# Mutating a nanobody against a nuclear transport factor 2 family protein

The target was a nuclear transport factor 2 family protein from Sphingomonadaceae.

Target sequence: MSIEDNKRMALELLQASAVHDGEKFDALLHPEATYWVIGKPHLFSYGGEQTREQIVAYMSSPSIFPGGVESTIGDITAEDDRVAVEVETKGTLPDGRVYTNVYHYLMKFRDGKIIRVKEYLDTQSAAEFFSK

Starting nanobody, numbered sequentially along the chain: QVQLQESGGGLVQAGGSLRLSCAASGSIRGLELTGWYRQAPGKQRELLASIFDDGYTYYADSVKDRFTISRDNAKNTVYLQINSLKPEDTAVYYCNSLVEDRSGSFRFYWGQGTQVTVSS

Here is the predicted structure of the unmutated complex.
């Protein structure tokens, strides 16, 4: 449960997310884990609280971006039971449309697992790209 | 600029062994986190093992007694030794690595894959 262990787990979660490795993603999460995405659900359908089961199911299904997304890891800050990571992503749909966004993840750790993920991103950019 | 290339695959009889290599080239300072994955036809890609730059390792339960991941930092290469191979290990094996380039940027890259075929 060291800060270094927490930073390793944060990077492992981001790798699993980028490639939709649902098994690894599930293994990193605490049984009582919660996952939150910034945004009001009626404005951005991916926004709000996700159940553990919902986010694991999402990560266990094929990505809409063939081959997954390209991710660039920025600054990593860790203190106590928390890790914050900056990430830039790029995904290309089969029809050639390109999604880009910038993210900030705040992860909290308990009992050697990730107990809370808060995902922050440009919700306007995402909502317009994924429009309802 | 940065490229990952897997090698070491091939046809092998059940019970045999192979050593897979994932070599990184380009303007690279190092590999921070490298995972070996495999994907059989009609199945989802699965993580087998991973290794951090400091040597910390992870193994999936399905392979931990048979597979060993290691690294050679001087060569920017990560290896997967795969022993006691079974027909169900037949798949394309991929590496994915978080690479620090010379500008200090960290990005995940995939290799193109190497085929492993295990005959009975």
């Amino acid at each position: 449960m060291s800060i270094e262990d927490n930073k390793r787990m944060a990077l492992e979660l981001l790798q699993a997310s980028a490639v939709h490795d649902g098994e690894k993603f599930d293994a990193l999460l605490h049984p009582e884990a919660t996952y939150w995405v910034i945004g009001k659900p009626h404005l951005f359908s991916y926004g709000g609280e996700q159940t553990r089961e919902q986010i694991v199911a999402y990560m266990s299904s094929p990505s809409i971006f063939p081959g997954g997304v390209e991710s660039t890891i920025g600054d990593i800050t860790a203190e106590d039971d928390r890790v914050a990571v900056e990430v830039e992503t790029k995904g290309t749909l089969p029809d050639g449309r390109v999604y880009t966004n910038v993210y900030h993840y705040l992860m909290k750790f308990r009992d050697g697992k990730i107990i809370r993920v808060k995902e922050y991103l440009d919700t306007q950019s995402a909502a317009e790209f994924f429009s309802k | 600029q940065v490229q990952l290339q897997e090698s070491g695959g091939g046809l092998v009889q059940a019970g045999g062994s192979l050593r897979l290599s994932c070599a990184a080239s380009g303007s690279i300072r190092g590999l921070e986190l490298t995972g070996w994955y495999r994907q059989a036809p009609g199945k989802q890609r699965e993580l087998l093992a991973s290794i951090f730059d400091d040597g910390y390792t992870y193994y999936a339960d399905s392979v931990k007694d048979r597979f060993t991941i290691s690294r050679d930092n001087a060569k920017n290469t990560v290896y997967l030794q795969i022993n006691s191979l079974k027909p169900e290990d037949t798949a394309v094996y991929y590496c994915n690595s978080l690479v620090e380039d010379r500008s200090g940027s960290f990005r995940f890259y995939w290799g193109q894959g190497t085929q492993v075929t295990v005959s009975s």

Every structure and outcome here was computed, with each model judged at its binding interface, and nothing was measured.

## Aspartate 54 to isoleucine and phenylalanine 108 to tyrosine

The first design changed the nanobody's aspartate 54 to isoleucine, in CDR2, and phenylalanine 108 to tyrosine, in CDR3. Predicted affinity decreased sharply.

What had these residues been doing? Asp54 had formed a salt bridge with target Arg8. Phe108 had rested against target Gln15 and Ile73, its backbone hydrogen-bonded to that of target Ser71. The mutant could not be placed reliably on the target, and this design alone could not apportion the blame.

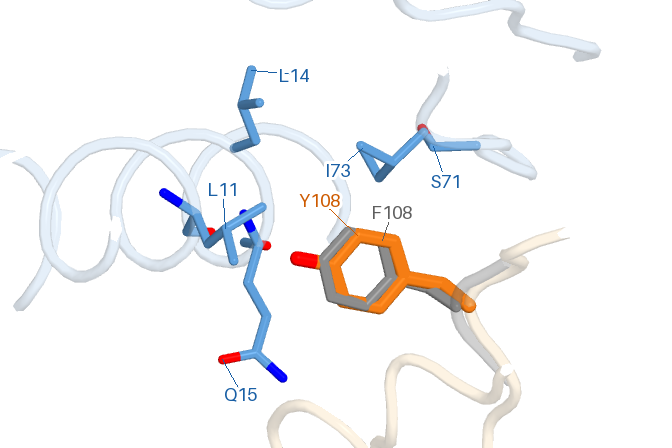
Phenylalanine 108 (gray) to tyrosine (orange), overlaid on the earlier pose, with target Leu11, Leu14, Gln15, Ser71 and Ile73 in blue. Each close-up shows one of several predicted models, with close polar atoms joined by dashes; the description keeps to bonds found in a majority of the models.

## Leucine 33 to isoleucine and aspartate 54 to asparagine

Again from the starting nanobody came leucine 33 to isoleucine, in CDR1, with aspartate 54 to asparagine. The pair was predicted to be very damaging.

Leu33 had lain against Leu11, Glu12 and Gln15 on a target helix. Isoleucine branches closer to the backbone and may have fitted differently, while asparagine lacks the charge for a salt bridge. With no dependable model of the complex, both explanations remained guesses.

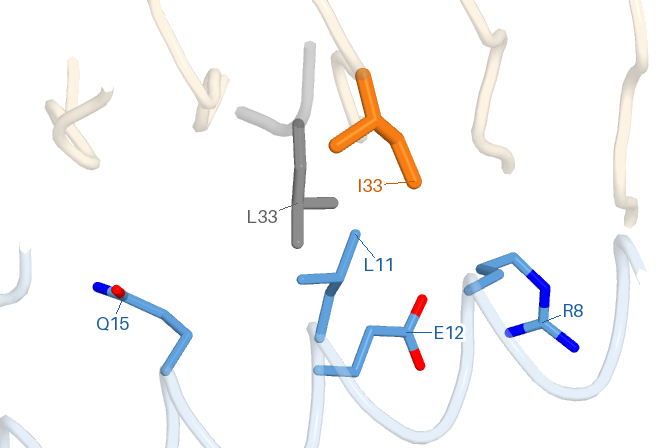
Leucine 33 to isoleucine, beside target Arg8, Leu11, Glu12 and Gln15.

## Phenylalanine 108 to tyrosine

Next, phenylalanine 108 to tyrosine was made by itself, and predicted binding was greatly reduced.

The mutation added only a hydroxyl, yet the nanobody no longer had a convincing position on the target. Perhaps the site by target Gln15 and Ile73 could not accommodate a longer side chain with a polar tip. This change could have accounted for the first result without any help from position 54.

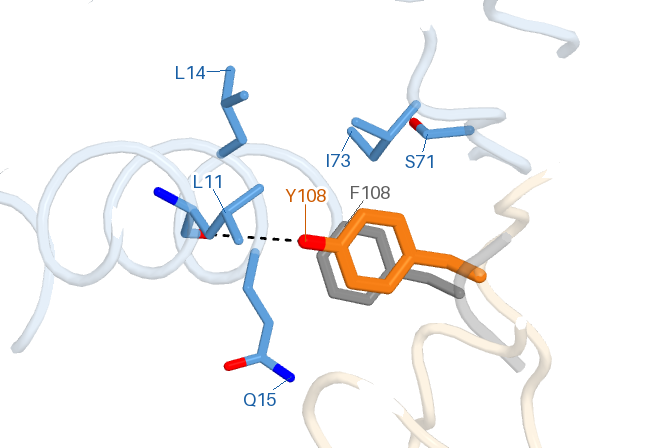
Phenylalanine 108 to tyrosine, among target Leu11, Leu14, Gln15, Ser71 and Ile73.

## Glycine 35 to arginine and serine 105 to histidine

Glycine 35 to arginine, in CDR1, together with serine 105 to histidine, in CDR3, was predicted to diminish binding severely.

Gly35 had only grazed target Gln15, as Ser105 had target Thr72. A long, charged arginine may have found no room where glycine had been, but the modelled complex was too uncertain to tell, and the histidine could have contributed. The starting nanobody remained the best design so far.

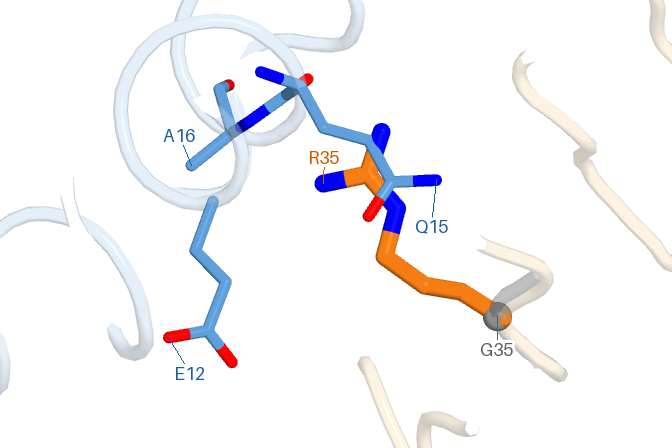
Glycine 35 to arginine, overlaid on the earlier pose near target Glu12, Gln15 and Ala16.

## Isoleucine 28 to valine and serine 105 to glutamine

This design combined isoleucine 28 to valine, in CDR1, with serine 105 to glutamine. Predicted affinity increased substantially.

Position 28 made no lasting contact before or after. Gln105, however, settled against target Thr72, which the shorter serine had scarcely reached. Elsewhere, the nanobody's framework Trp110 gained a hydrogen bond to the backbone of target Gly67. Glutamine's reach was a plausible explanation, although an indirect effect of valine could not be excluded. Both mutations were carried forward.

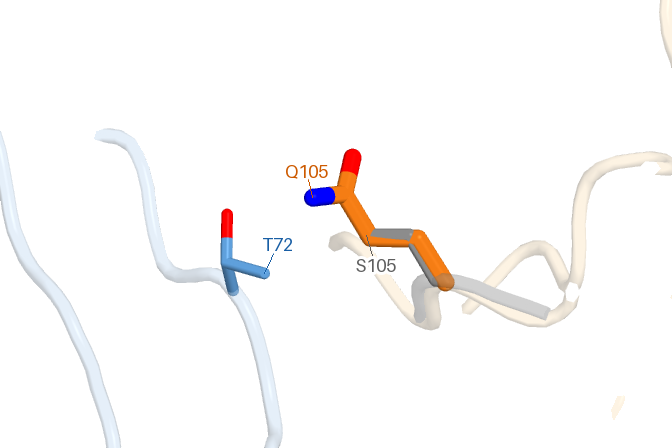
Serine 105 to glutamine, next to target Thr72.

## Phenylalanine 106 to methionine

On that new background, phenylalanine 106 to methionine, in CDR3, was predicted to boost binding.

Phe106 had made a backbone-to-backbone hydrogen bond with Ile73 on a target strand. Met106 kept that bond and also nestled against Ile73, suggesting that a flexible, nonpolar chain followed this surface better than a rigid ring. Although framework Gln44 lost its contact with target Pro62, this became the best design so far.

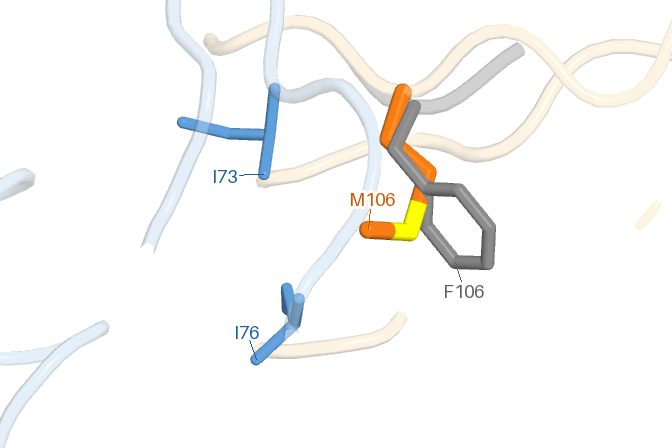
Phenylalanine 106 to methionine, with target Ile73 and Ile76.

## Aspartate 54 to threonine and asparagine 96 to serine

Then came aspartate 54 to threonine, with asparagine 96 to serine in CDR3. Predicted binding was improved.

Notice what was given up. Thr54 had no persistent target contact, so the salt bridge to target Arg8 was gone. Ser96 still hydrogen-bonded to target Gln15, though without the backbone bond that Asn96 had also made.

But the whole nanobody had shifted. Its Leu33 gained contact with target Arg8 while leaving Glu12 and Gln15, its Phe52 reached target Glu4, and its Gln44 met target Glu23. Framework Tyr37 parted from target Val19. The benefit may have come from this new seating, and neither mutation could be credited alone. Both were kept.

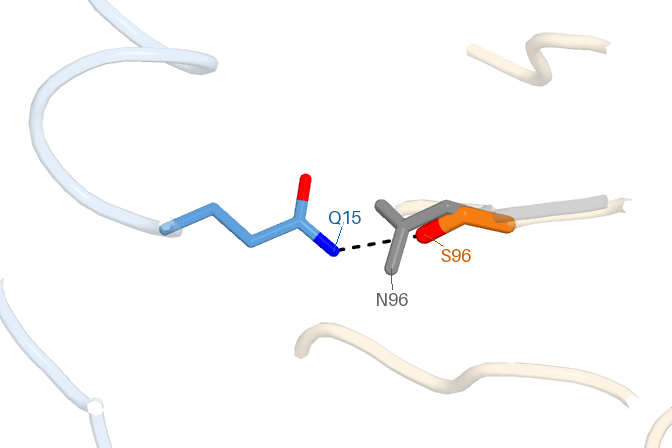
Asparagine 96 to serine beside target Gln15, with the earlier nanobody overlaid on the new pose.

## Arginine 107 to serine

With arginine 107 to serine, in CDR3 of the updated nanobody, predicted affinity decreased.

Arg107 had stretched along target Glu70 and Thr72, forming a salt bridge with the former and a hydrogen bond with the latter. Serine merely brushed target Ser71 and Thr72. It apparently lacked the length and charge suited to this strand, and arginine stayed.

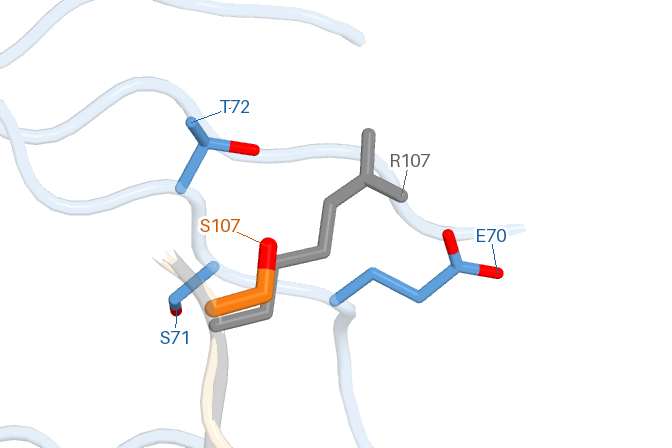
Arginine 107 to serine, alongside target Glu70, Ser71 and Thr72.

## Phenylalanine 52 to valine and tyrosine 58 to arginine

Two CDR2 mutations, phenylalanine 52 to valine and tyrosine 58 to arginine, were together predicted to be highly damaging.

Phe52 had covered target Glu4, Lys7 and Arg8, and Tyr58 had leaned on that same arginine. Aromatic rings can lie against the hydrocarbon stems of such charged residues. Valine may have been too small, and the new arginine may have been repelled by target Arg8, but no trustworthy arrangement emerged to support either idea.

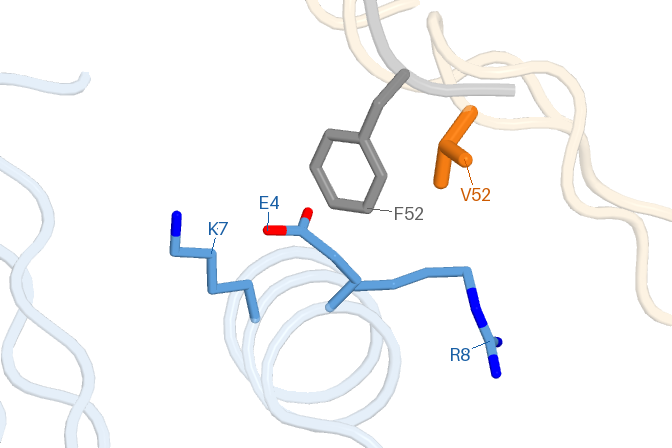
Phenylalanine 52 to valine, facing target Glu4, Lys7 and Arg8.

## Phenylalanine 52 to tyrosine and serine 96 to asparagine

Phenylalanine 52 to tyrosine was paired with serine 96 to asparagine, a return to the starting residue. Predicted affinity fell steeply.

The complex could not be modelled with confidence, leaving the fate of the ring's helix contacts and of the bond to target Gln15 unknown. The added hydroxyl might have crowded the helix, or asparagine might not have suited the shifted nanobody. Neither mutation was retained.

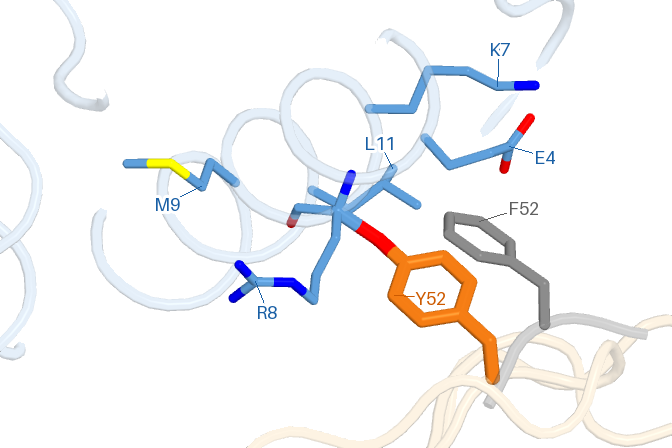
Phenylalanine 52 to tyrosine, with target Glu4, Lys7, Arg8, Met9 and Leu11.

## Tyrosine 56 to proline

Tyrosine 56 to proline, also in CDR2, was predicted to diminish binding.

In the best design so far, Tyr56 hydrogen-bonded to target Ser2 and Asp5 and lay against Glu4 and Asp5, at the start of the helix. Proline preserved only the Glu4 contact. The lost interactions probably mattered, and proline may also have constrained the loop.

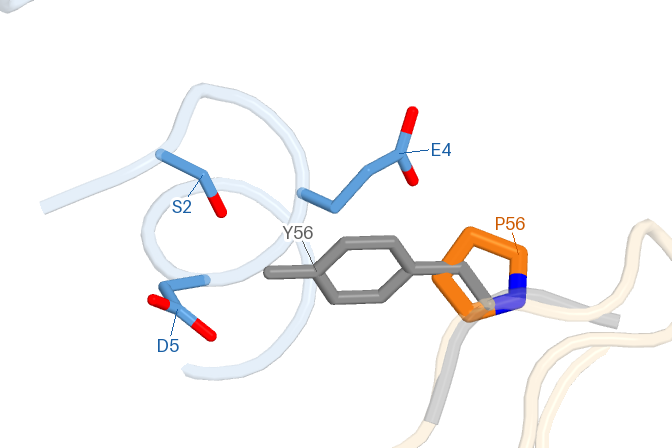
Tyrosine 56 to proline, near target Ser2, Glu4 and Asp5.

## Phenylalanine 52 to aspartate and tyrosine 58 to glutamate

Another design introduced phenylalanine 52 to aspartate and tyrosine 58 to glutamate. Predicted binding was strongly reduced.

Asp52 formed a salt bridge with target Arg8 but lacked the ring's contacts with Glu4 and Lys7. Glu58 left Arg8 and paired with target Lys24, while coming close to the like charge of target Glu12. The nanobody moved, gaining some contacts and losing others, including its Tyr56 hydrogen bond to target Ser2. New salt bridges, it seemed, were a poor exchange for aromatic packing.

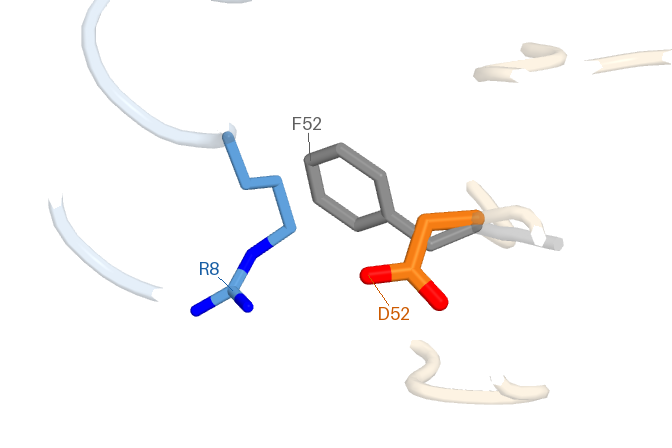
Phenylalanine 52 to aspartate beside target Arg8, with the earlier nanobody overlaid on the new pose.

## Tyrosine 58 to histidine and phenylalanine 108 to tyrosine

Combining tyrosine 58 to histidine with phenylalanine 108 to tyrosine brought a large decrease in predicted affinity.

His58 stayed against target Arg8. Phe108 had contacted target Leu11, Gln15 and Ile73, whereas Tyr108 retained only Gln15. In the framework, Trp110 lost target Gln15 and Gln44 gained a hydrogen bond to target Glu23. Losing the nonpolar contacts fitted the earlier result for Tyr108 alone, though histidine may have added to the cost.

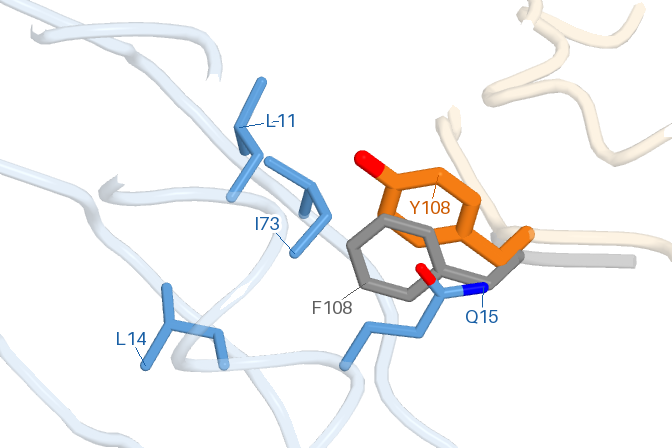
Phenylalanine 108 to tyrosine, with target Leu11, Leu14, Gln15 and Ile73.

## Tyrosine 56 to phenylalanine

What about tyrosine 56 to phenylalanine? Predicted binding was reduced.

This was a clean comparison, because only the hydroxyl was removed. The ring still lay against target Glu4 and Asp5, but the hydrogen bonds to Ser2 and Asp5 disappeared, implying that they contributed beyond the packing.

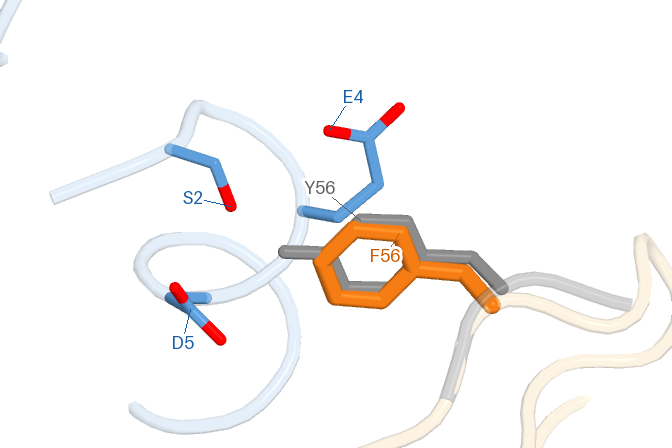
Tyrosine 56 to phenylalanine, near target Ser2, Glu4 and Asp5.

## Tyrosine 58 to leucine

Tyrosine 58 to leucine, made alone, was predicted to be severely damaging.

Tyrosine had offered a flat ring to target Arg8, and with branched leucine there was no credible placement of the nanobody. Being hydrophobic was apparently not enough at this position.

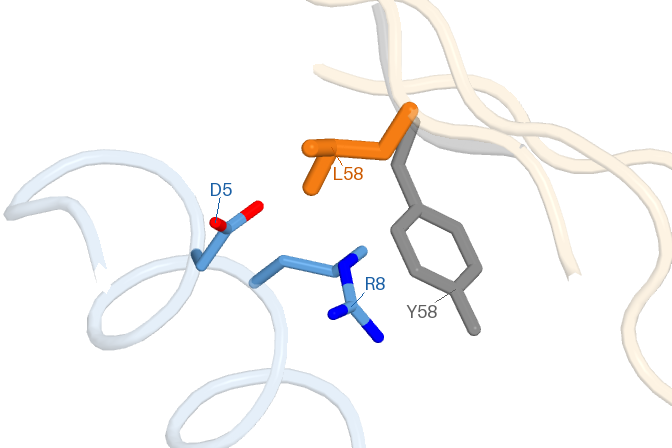
Tyrosine 58 to leucine, overlaid on the earlier pose with target Asp5 and Arg8.

## Tyrosine 58 to tryptophan and arginine 107 to lysine

Tyrosine 58 to tryptophan, together with arginine 107 to lysine, was predicted to be tolerated, with binding essentially unchanged.

Trp58 maintained the contact with target Arg8. Lys107 still lay along target Glu70 and Thr72 and kept the salt bridge, though not the hydrogen bond to Thr72. Framework Gln44 gained a hydrogen bond to target Glu23. Each replacement seemed to preserve the essential chemistry, although opposing effects could have cancelled. The best design so far was not replaced.

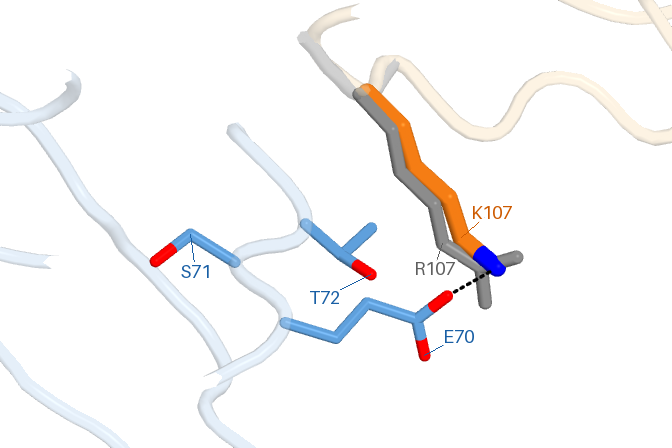
Arginine 107 to lysine, alongside target Glu70, Ser71 and Thr72.

## Tyrosine 56 to asparagine

The mutation of tyrosine 56 to asparagine decreased predicted affinity.

Asn56 touched target Glu4 but lost the packing against Asp5 and the hydrogen bonds to Ser2 and Asp5. Asparagine can make such bonds, but here it was probably too short to reach those partners.

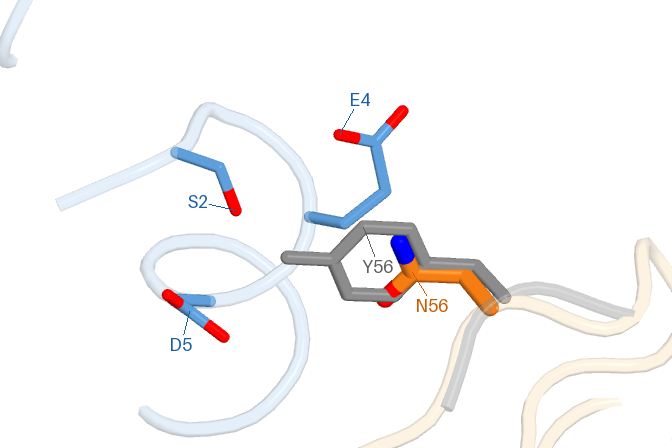
Tyrosine 56 to asparagine, near target Ser2, Glu4 and Asp5.

## The mutations carried forward

The best design overall combined isoleucine 28 to valine, aspartate 54 to threonine, asparagine 96 to serine, serine 105 to glutamine and phenylalanine 106 to methionine. Its predicted binding was greatly improved over the start, and its interface was modelled with confidence.

Final sequence: QVQLQESGGGLVQAGGSLRLSCAASGSVRGLELTGWYRQAPGKQRELLASIFDTGYTYYADSVKDRFTISRDNAKNTVYLQINSLKPEDTAVYYCSSLVEDRSGQMRFYWGQGTQVTVSS

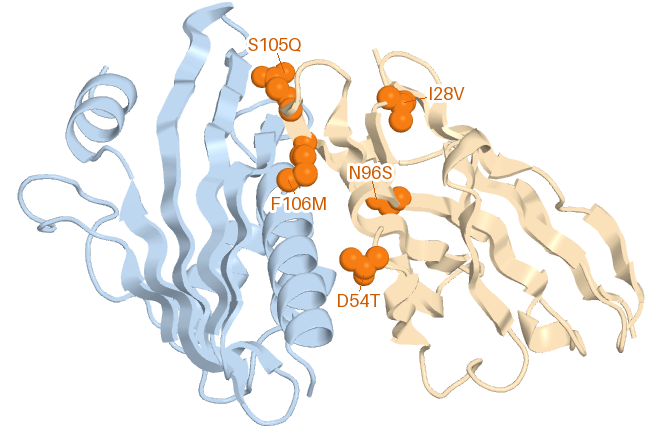
The whole final complex, with the target pale blue, the nanobody pale orange and the side chains that differ from the start as orange spheres.

So what did this target want from a binder? Along its first helix, the predictions favored aromatic residues in CDR2: phenylalanine at 52 across target Glu4, Lys7 and Arg8, tyrosine or possibly tryptophan at 58 against Arg8, and tyrosine at 56 for its bonds to target Ser2 and Asp5. The nanobody's nonpolar Leu33, Leu98 and Phe108 gathered around target Leu11, while its Ser96 and Trp110 met target Gln15.

Along the target strand, they favored glutamine at 105 against Thr72, introduced only alongside Val28, flexible methionine at 106 against Ile73, and a long, positive side chain at 107 opposite Glu70. A salt bridge from nanobody position 54 was dispensable, at least with Ser96 present.

The predictions argued against tyrosine at 108, leucine at 58, serine at 107, losing the hydroxyl-bearing ring at 56, and trading the rings at 52 and 58 together for small or charged residues, even when new salt bridges formed.